Biochemist: A phenylalanine sits among the strands at this site on endodeoxyribonuclease RusA from Leptospirillum ferriphilum. Our binder is a nanobody, and numbering is sequential along each chain, not by an antibody scheme.

Target: MIRFFVAGTPIPKGRPRMTRTGHAYTPQKTRTYESKLAFFGSREMTGKPPLECPLQVDLMVVLPIPESWSRKKKAEALACKILPTGRKDLDNFVKILDGLNGIVWKDDGQICALSARKVYGEIPGLHIVIEEYLS

Starting nanobody: QVQLVQSGGGLVQAGGSLRLSCAASVRLSRMLSIGWYRQAPGKQRELVADIISGVFAYYADSGKGRFTISRDNAKNTVYLQMNRLKPEDTAVYYCHADVYLGTYEEAWGQGTQVTVSS

This is the structural model for those sequences.
């Protein structure tokens, strides 16, 4: 089992953008967050080669509680009585896992089981749990 | 520095139940995770259960369906209810927390012996 946490508000994977001169680029926030993910994934491997077996992955996206919310509403968010249903789609957060290709696993095609969820929390970030998928 | 103070544990017959408690020195919502590890004689310390980001309960296979982790935010306390105990559950149980205070840190409780007699 490999598990780690990447602190900082998760940035969902964005589509490539074009400059006024026609150059394609990936938005800076997406690149920075994927680089952070790759760094912590590499540290967790402790020099071991990427996994090649079938994998089960659990992802939890922790989003910040809006500062403007009342104390009562913040407490409800921490108790999961209020969940993040905004524009940041969960599937776009799952795409950030591409940053672990060649680091934790050879290819994300090895992921045979995936669970993902999105919640509010006081410490925003990504929780990632990776296990060999055994029948 | 986060401090974890454990209580509970002891000797119980197989099929019995125990409840472990762990009181934290800070709010549980400030933790990345808080829960329980165990170490049997001659074995490595292993995860039993934890609460991730104050929200999601994760259970290792060894206790799944028998163990329940819960929290009381007002008391800054997490509980492990262990039912249908087996001799294989005999171990020292440690409360553990991961914390992010600008750096990654961890805290351990003092350990509590759980002994399950056949």
């Amino acid at each position: 089992m490999i598990r780690f946490f990447v602190a900082g508000t998760p940035i969902p994977k964005g589509r490539p953008r074009m400059t006024r001169t026609g150059h394609a680029y990936t938005p800076q926030k997406t690149r920075t967050y994927e680089s952070k993910l790759a760094f912590f994934g590499s540290r967790e491997m402790t020099g071991k080669p990427p996994l090649e077996c079938p994998l089960q992955v659990d992802l939890m996206v922790v989003l910040p509680i809006p500062e403007s919310w009342s104390r009562k509403k913040k407490a409800e968010a921490l108790a999961c009585k209020i969940l993040p249903t905004g524009r940041k789609d969960l599937d776009n957060f799952v795409k950030i896992l591409d940053g672990l290709n060649g680091i934790v696993w050879k290819d994300d095609g090895q992921i045979c089981a995936l669970s993902a969820r999105k919640v509010y929390g006081e410490i925003p970030g990504l929780h990632i749990v990776i296990e060999e998928y055994l029948s | 520095q986060v401090q974890l103070v454990q209580s509970g544990g002891g000797l119980v017959q197989a099929g019995g139940s125990l409840r472990l408690s762990c009181a934290a020195s800070v709010r549980l919502s400030r933790m990345l995770s808080i829960g329980w590890y165990r170490q049997a004689p001659g074995k490595q310390r292993e995860l039993v259960a934890d609460i991730i980001s104050g929200v999601f309960a994760y259970y290792a296979d060894s206790g799944k369906g028998r163990f329940t982790i819960s929290r009381d935010n007002a008391k800054n306390t997490v509980y492990l209810q262990m039912n249908r105990l087996k001799p294989e559950d005999t171990a020292v149980y440690y409360c553990h927390a991961d914390v992010y205070l600008g750096t990654y840190e961890e805290a351990w409780g003092q350990g509590t012996q759980v002994t399950v007699s056949s």

Structural biologist: That is the target's Phe5. Every structure and outcome here is a computational prediction, not an assay result.

Biochemist: Each round changes the current lead, initially that nanobody. Up, down or flat for binding with p.Arg30Tyr?

Structural biologist: Down, by prediction. Arg30 in CDR1 only grazes target Glu122 and Ile123, yet with tyrosine no reliable pose emerges. Positive charge near that glutamate may matter.

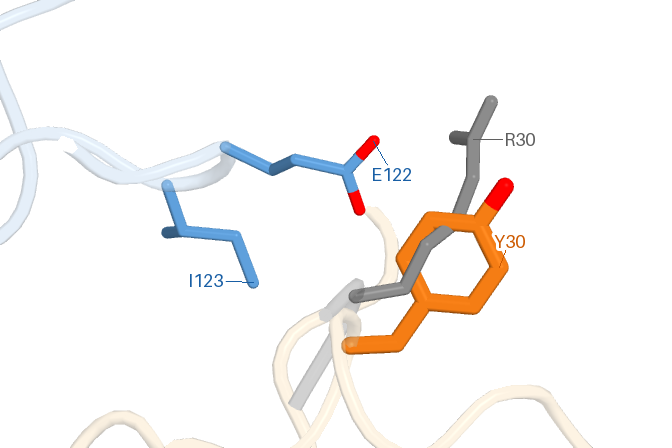
p.Arg30Tyr beside target Glu122 and Ile123, with the old side chain gray, the new orange and target residues blue. Each close-up shows one of several predicted models, with close polar atoms joined by dashes; a bond that most other predictions lack is treated as absent in the text.

Biochemist: Would p.Leu32Phe with p.Tyr104Met beat the lead?

Structural biologist: Probably not; it is predicted to fall short. Leu32 in CDR1 rests against target Phe5 and Ile123. Tyr104 in CDR3 hydrogen-bonds to the target backbone at Phe5 and Ala7 and touches Phe5 and Phe40. The variant's placement is uncertain, and either change could be responsible.

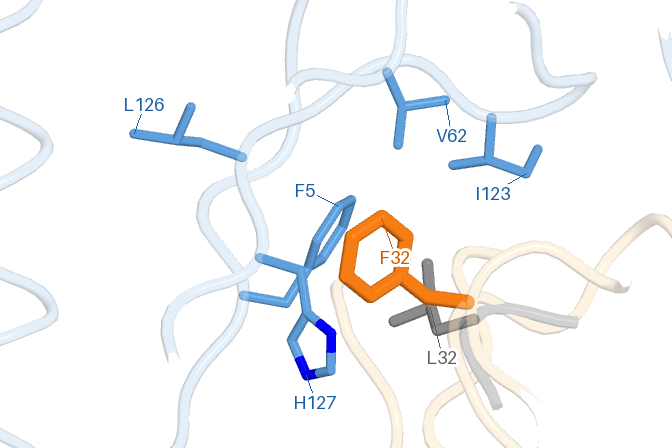
p.Leu32Phe near target Phe5, Ile123 and His127.

Biochemist: Tighter or looser after p.Leu32Trp and p.Tyr58Phe?

Structural biologist: Much looser, as modelled, with no dependable pose. Tryptophan may crowd the space by target Phe5. In CDR2, Tyr58 touches target Met1 and hydrogen-bonds to Glu131, and phenylalanine lacks the necessary hydroxyl. The effects can't be separated.

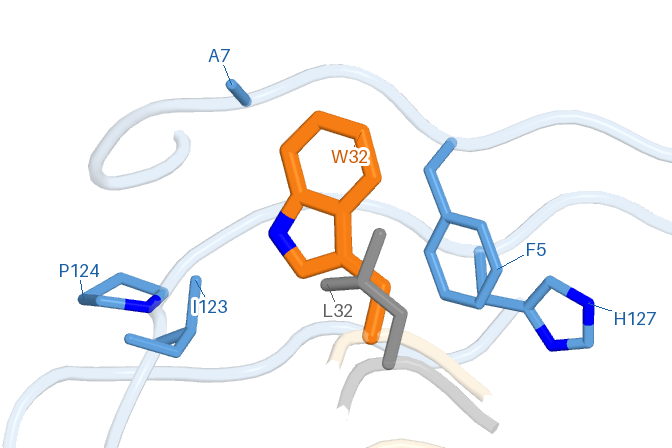
p.Leu32Trp near target Phe5, Ala7 and Ile123.

Biochemist: How do p.Leu32Ile and p.Tyr58Leu affect affinity?

Structural biologist: They raise predicted affinity, and the pair becomes the current lead. Ile32 keeps target Phe5 but leaves Ile123. Leu58 gives up the bond to target Glu131 and lies against Met1, Arg3 and Val129, so nonpolar packing may compensate. Our Asp50 and Tyr104 also gain packing with target Arg3 and Ala7, respectively. Neither change gets sole credit.

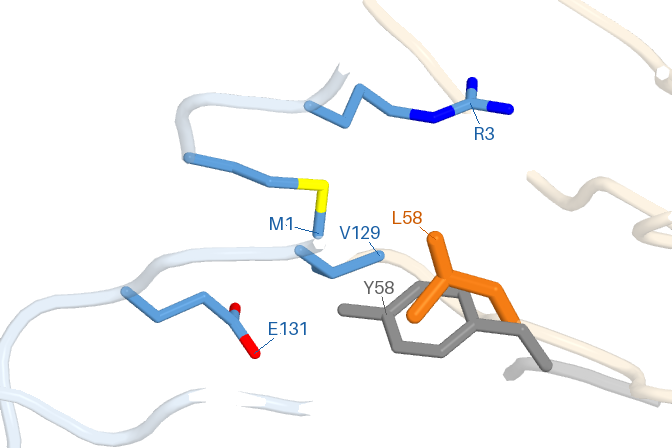
p.Tyr58Leu among target Met1, Arg3, Val129 and Glu131.

Biochemist: Up, down or flat with p.Arg30Ser?

Structural biologist: Down, in the prediction. Serine grazes target Glu122 and Ile123 as arginine does, but the packing just gained by our Asp50 and Tyr104 disappears. Like tyrosine, serine removes a charge that plausibly attracts the glutamate.

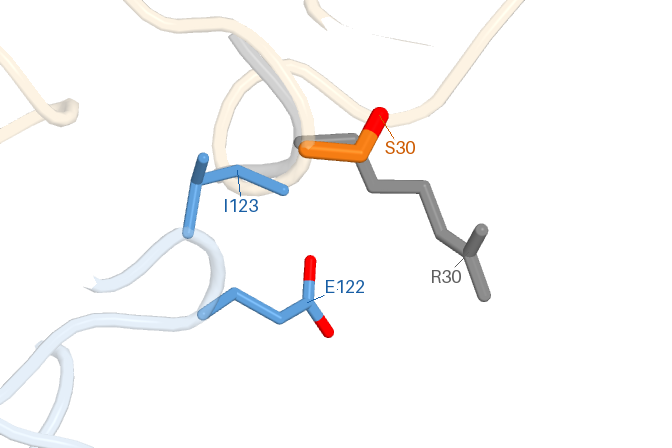
p.Arg30Ser beside target Glu122 and Ile123.

Biochemist: If built, would p.Phe56Gly outdo the lead?

Structural biologist: Probably not; it is expected to fall far short. Phe56 in CDR2 lies against target Met60 and Arg117. Glycine offers no side chain and may make the loop floppier, and no convincing pose results.

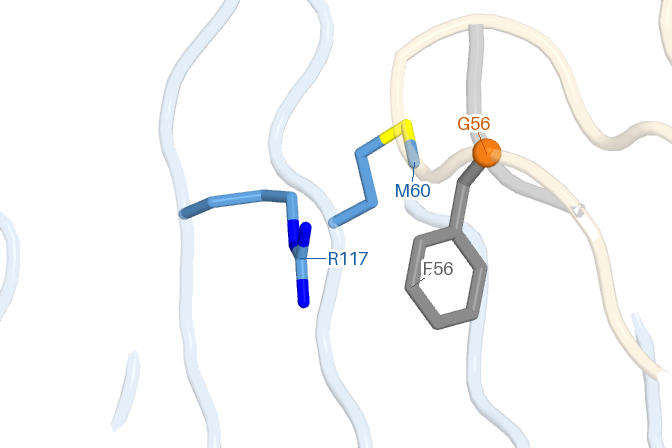
p.Phe56Gly, overlaid on the earlier design's pose, by target Met60 and Arg117.

Biochemist: Tighter or looser with p.Ile52Leu plus p.Phe56Gly?

Structural biologist: Predicted to be much looser. Ile52 in CDR2 touches target Met60 and His127, but the variant can't be placed reliably. Gly56 alone does similar damage, so this says little about leucine.

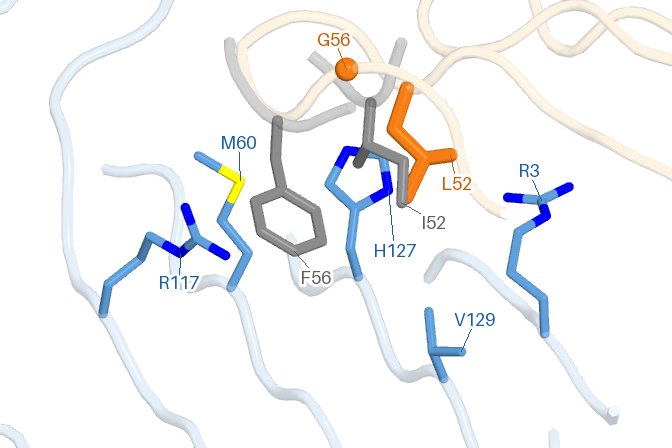
p.Ile52Leu and p.Phe56Gly near target Met60, Arg117 and His127.

Biochemist: What does p.Phe56Lys do to affinity?

Structural biologist: It leaves predicted affinity about unchanged, so the lead stays. Lysine loses target Met60 but lies along Arg117 and Asp58, forming a salt bridge with the aspartate that may offset repulsion from the arginine. Our Val55 gains target Val119, and our Ser53 trades packing against target His127 for a hydrogen bond. A ring at 56 seems optional.

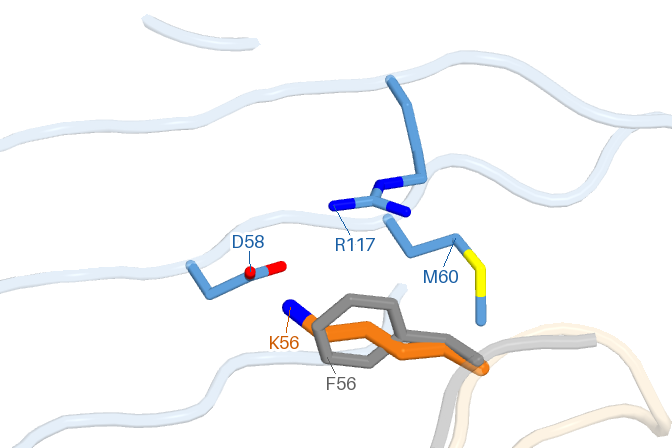
p.Phe56Lys by target Asp58, Met60 and Arg117.

Biochemist: Up, down or flat for p.Arg30Ser with p.Tyr100Leu?

Structural biologist: Far down, as computed, without a trustworthy pose. Tyr100 in CDR3 covers target Ala7 and Ile123. Ser30 alone costs less, suggesting that losing this broad ring adds harm, though Leu100 isn't tried alone.

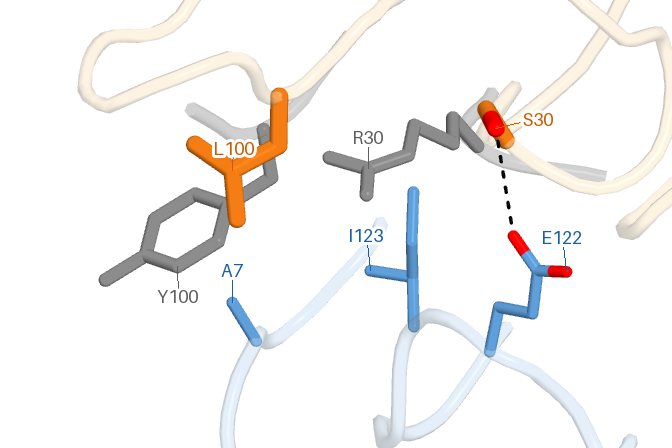
p.Tyr100Leu and p.Arg30Ser near target Ala7, Glu122 and Ile123.

Biochemist: Would p.Phe56Gly with p.Ala57Thr beat the lead?

Structural biologist: Probably not; it is predicted to trail badly. Ala57 in CDR2 has no lasting target contact, and the variant has no clear pose. Threonine apparently can't make up for the missing side chain next door.

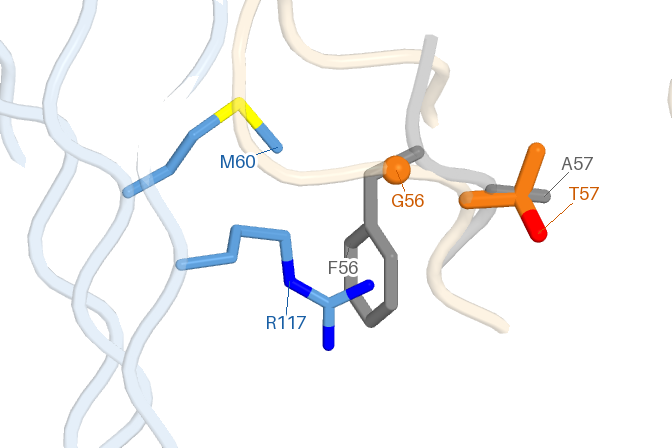
p.Phe56Gly and p.Ala57Thr, overlaid on the earlier design's pose, by target Met60 and Arg117.

Biochemist: Tighter or looser after p.Ile32Val and p.Phe56Glu?

Structural biologist: Looser, in the model. Val32 still touches target Phe5, while Glu56 swaps packing against target Met60 and Arg117 for a salt bridge to that arginine. Our Ser53 and Val55 shift as with Lys56, and our Asp50 loses packing against target Arg3. Reduced nonpolar surface at either changed position could explain it.

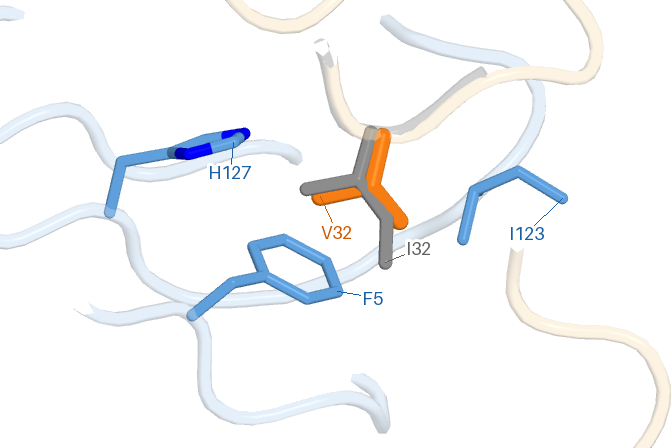
p.Ile32Val near target Phe5, Ile123 and His127.

Biochemist: How does p.Arg27Phe change affinity?

Structural biologist: It lowers predicted affinity. Arg27 in CDR1 forms a salt bridge with target Glu122, whereas phenylalanine finds no steady partner. Our Ser53 gains a hydrogen bond to target His127, apparently too little compensation.

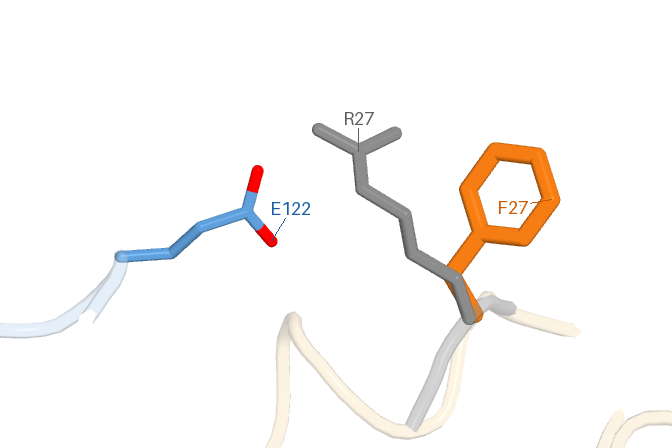
p.Arg27Phe beside target Glu122.

Biochemist: Up, down or flat with p.Ser29Thr?

Structural biologist: Flat, by prediction, so serine stays. Both residues at this CDR1 position touch target Leu78 and Glu122 and hydrogen-bond to the glutamate. Threonine keeps the hydroxyl, and its extra methyl seems merely tolerated.

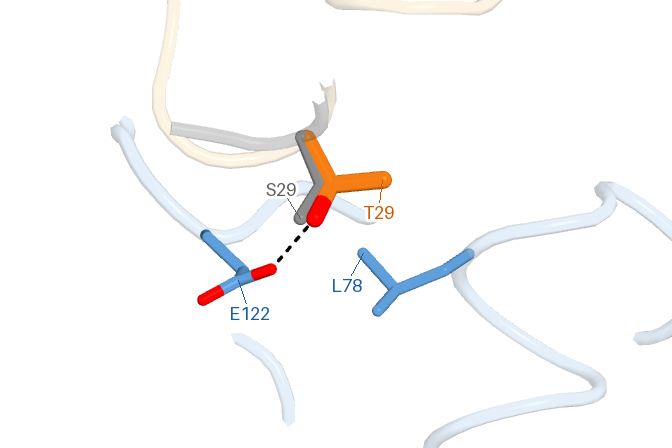
p.Ser29Thr by target Leu78 and Glu122.

Biochemist: Would a p.Ser53Trp variant surpass the lead?

Structural biologist: Probably not; it is expected to be far weaker. Little Ser53 in CDR2 sits against target His127, and tryptophan yields no credible pose. There may be no room for it.

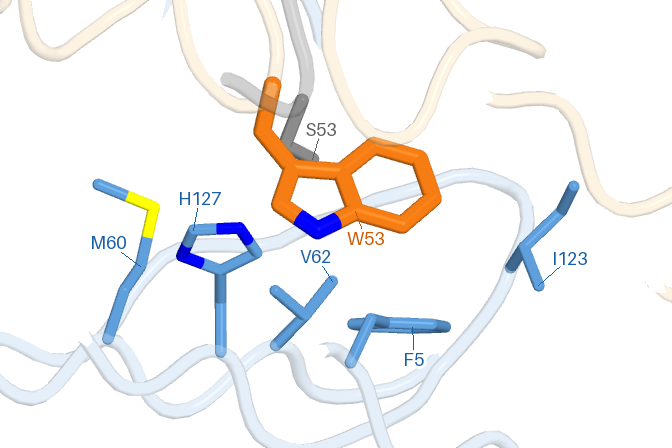
p.Ser53Trp near target Phe5, Met60 and His127.

Biochemist: Tighter or looser after p.Ser29Gln?

Structural biologist: Looser, as predicted. Glutamine still touches target Glu122 but loses the hydrogen bond and Leu78, perhaps because it is too long. Our Asp50 and Leu58 also lose packing against target Arg3, while our Ser53 switches to hydrogen-bonding target His127.

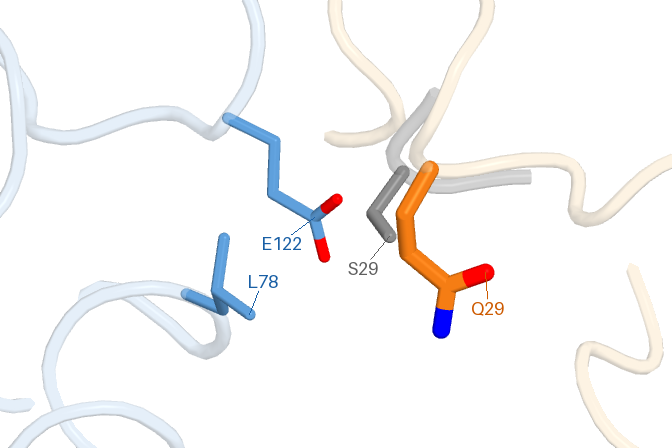
p.Ser29Gln by target Leu78 and Glu122.

Biochemist: What does p.Ile52Leu alone do to affinity?

Structural biologist: It raises predicted affinity greatly and becomes the current lead. Leu52 keeps target His127 but leaves Met60. Our Ser53 switches to hydrogen-bonding His127, and our Val55 gains target Val119, while our Asp50 and Tyr104 lose packing against target Arg3 and Phe5, respectively. Moving the side chain's branch outward may let CDR2 settle better, but similar shifts occur in variants that don't improve, so the contacts don't explain the size of the gain.

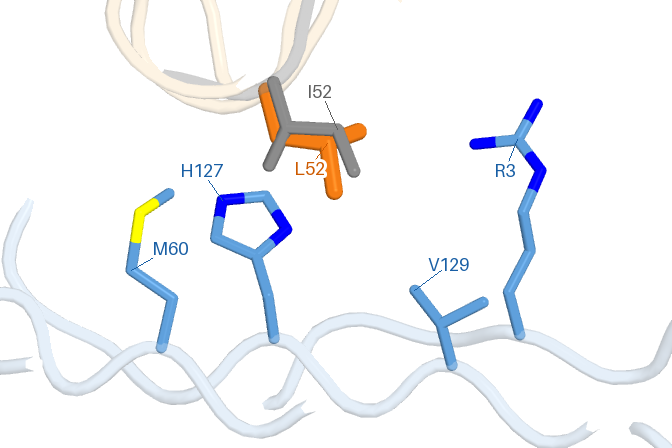
p.Ile52Leu among target Arg3, Met60, His127 and Val129.

Biochemist: Up, down or flat for p.Leu52Tyr?

Structural biologist: Down, as modelled. Tyrosine keeps target His127, reaches Val129 and hydrogen-bonds to Arg3. But our Arg30, Val55 and Leu58 lose packing against target Glu122, Val119 and Arg3, respectively. The larger ring may push the rest of the interface out of position.

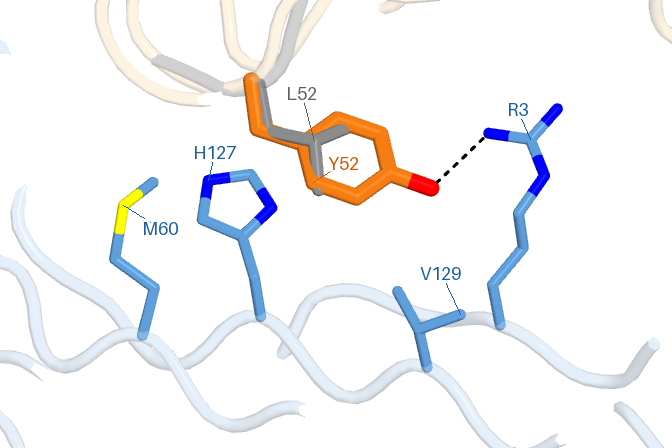
p.Leu52Tyr among target Arg3, Met60, His127 and Val129.

Biochemist: Which design is best overall?

Structural biologist: The one carrying p.Leu32Ile, p.Ile52Leu and p.Tyr58Leu. It has a confidently modelled interface and is predicted to bind far better than the starting nanobody.

Final nanobody: QVQLVQSGGGLVQAGGSLRLSCAASVRLSRMISIGWYRQAPGKQRELVADILSGVFALYADSGKGRFTISRDNAKNTVYLQMNRLKPEDTAVYYCHADVYLGTYEEAWGQGTQVTVSS

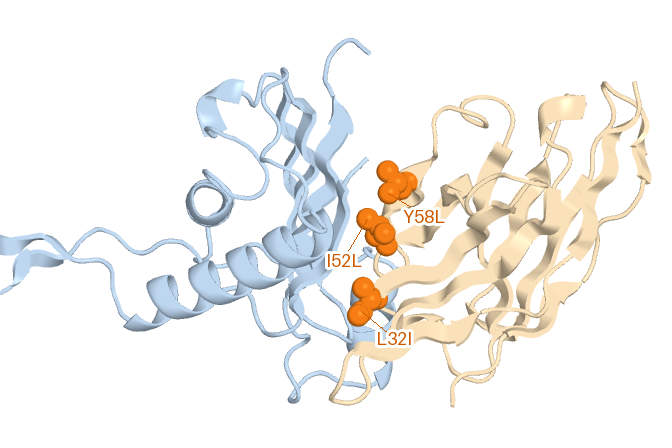
The final complex, with the target pale blue, the binder pale orange and side chains that differ from the start as orange spheres.

Biochemist: So what does this target want from a binder?

Structural biologist: Around target Glu122, the predictions favor arginines at binder positions 27 and 30, both salt-bridging in the final model, and a small hydroxyl side chain at 29.

Along the target's strands, they favor medium aliphatic residues: our Ile32 against Phe5, our Leu52 against His127, and our Leu58 against Met1, Arg3 and Val129, though 32 and 58 are supported only as a pair. Position 56 suits a substantial side chain, phenylalanine or lysine, beside target Arg117, and 53 suits serine.

The final model also keeps our Asp50 paired with target Arg3, our Tyr100 over target Ala7 and Ile123, and our Tyr104 against target Ala7 and Phe40, though none is tested in isolation.

The predictions argue against removing those arginines, glycine at 56, glutamine at 29, tyrosine at 52, tryptophan at 53 and, less certainly, aromatics at 32. They favor a side chain that fits its neighbors over one that merely adds a hydrogen bond or salt bridge.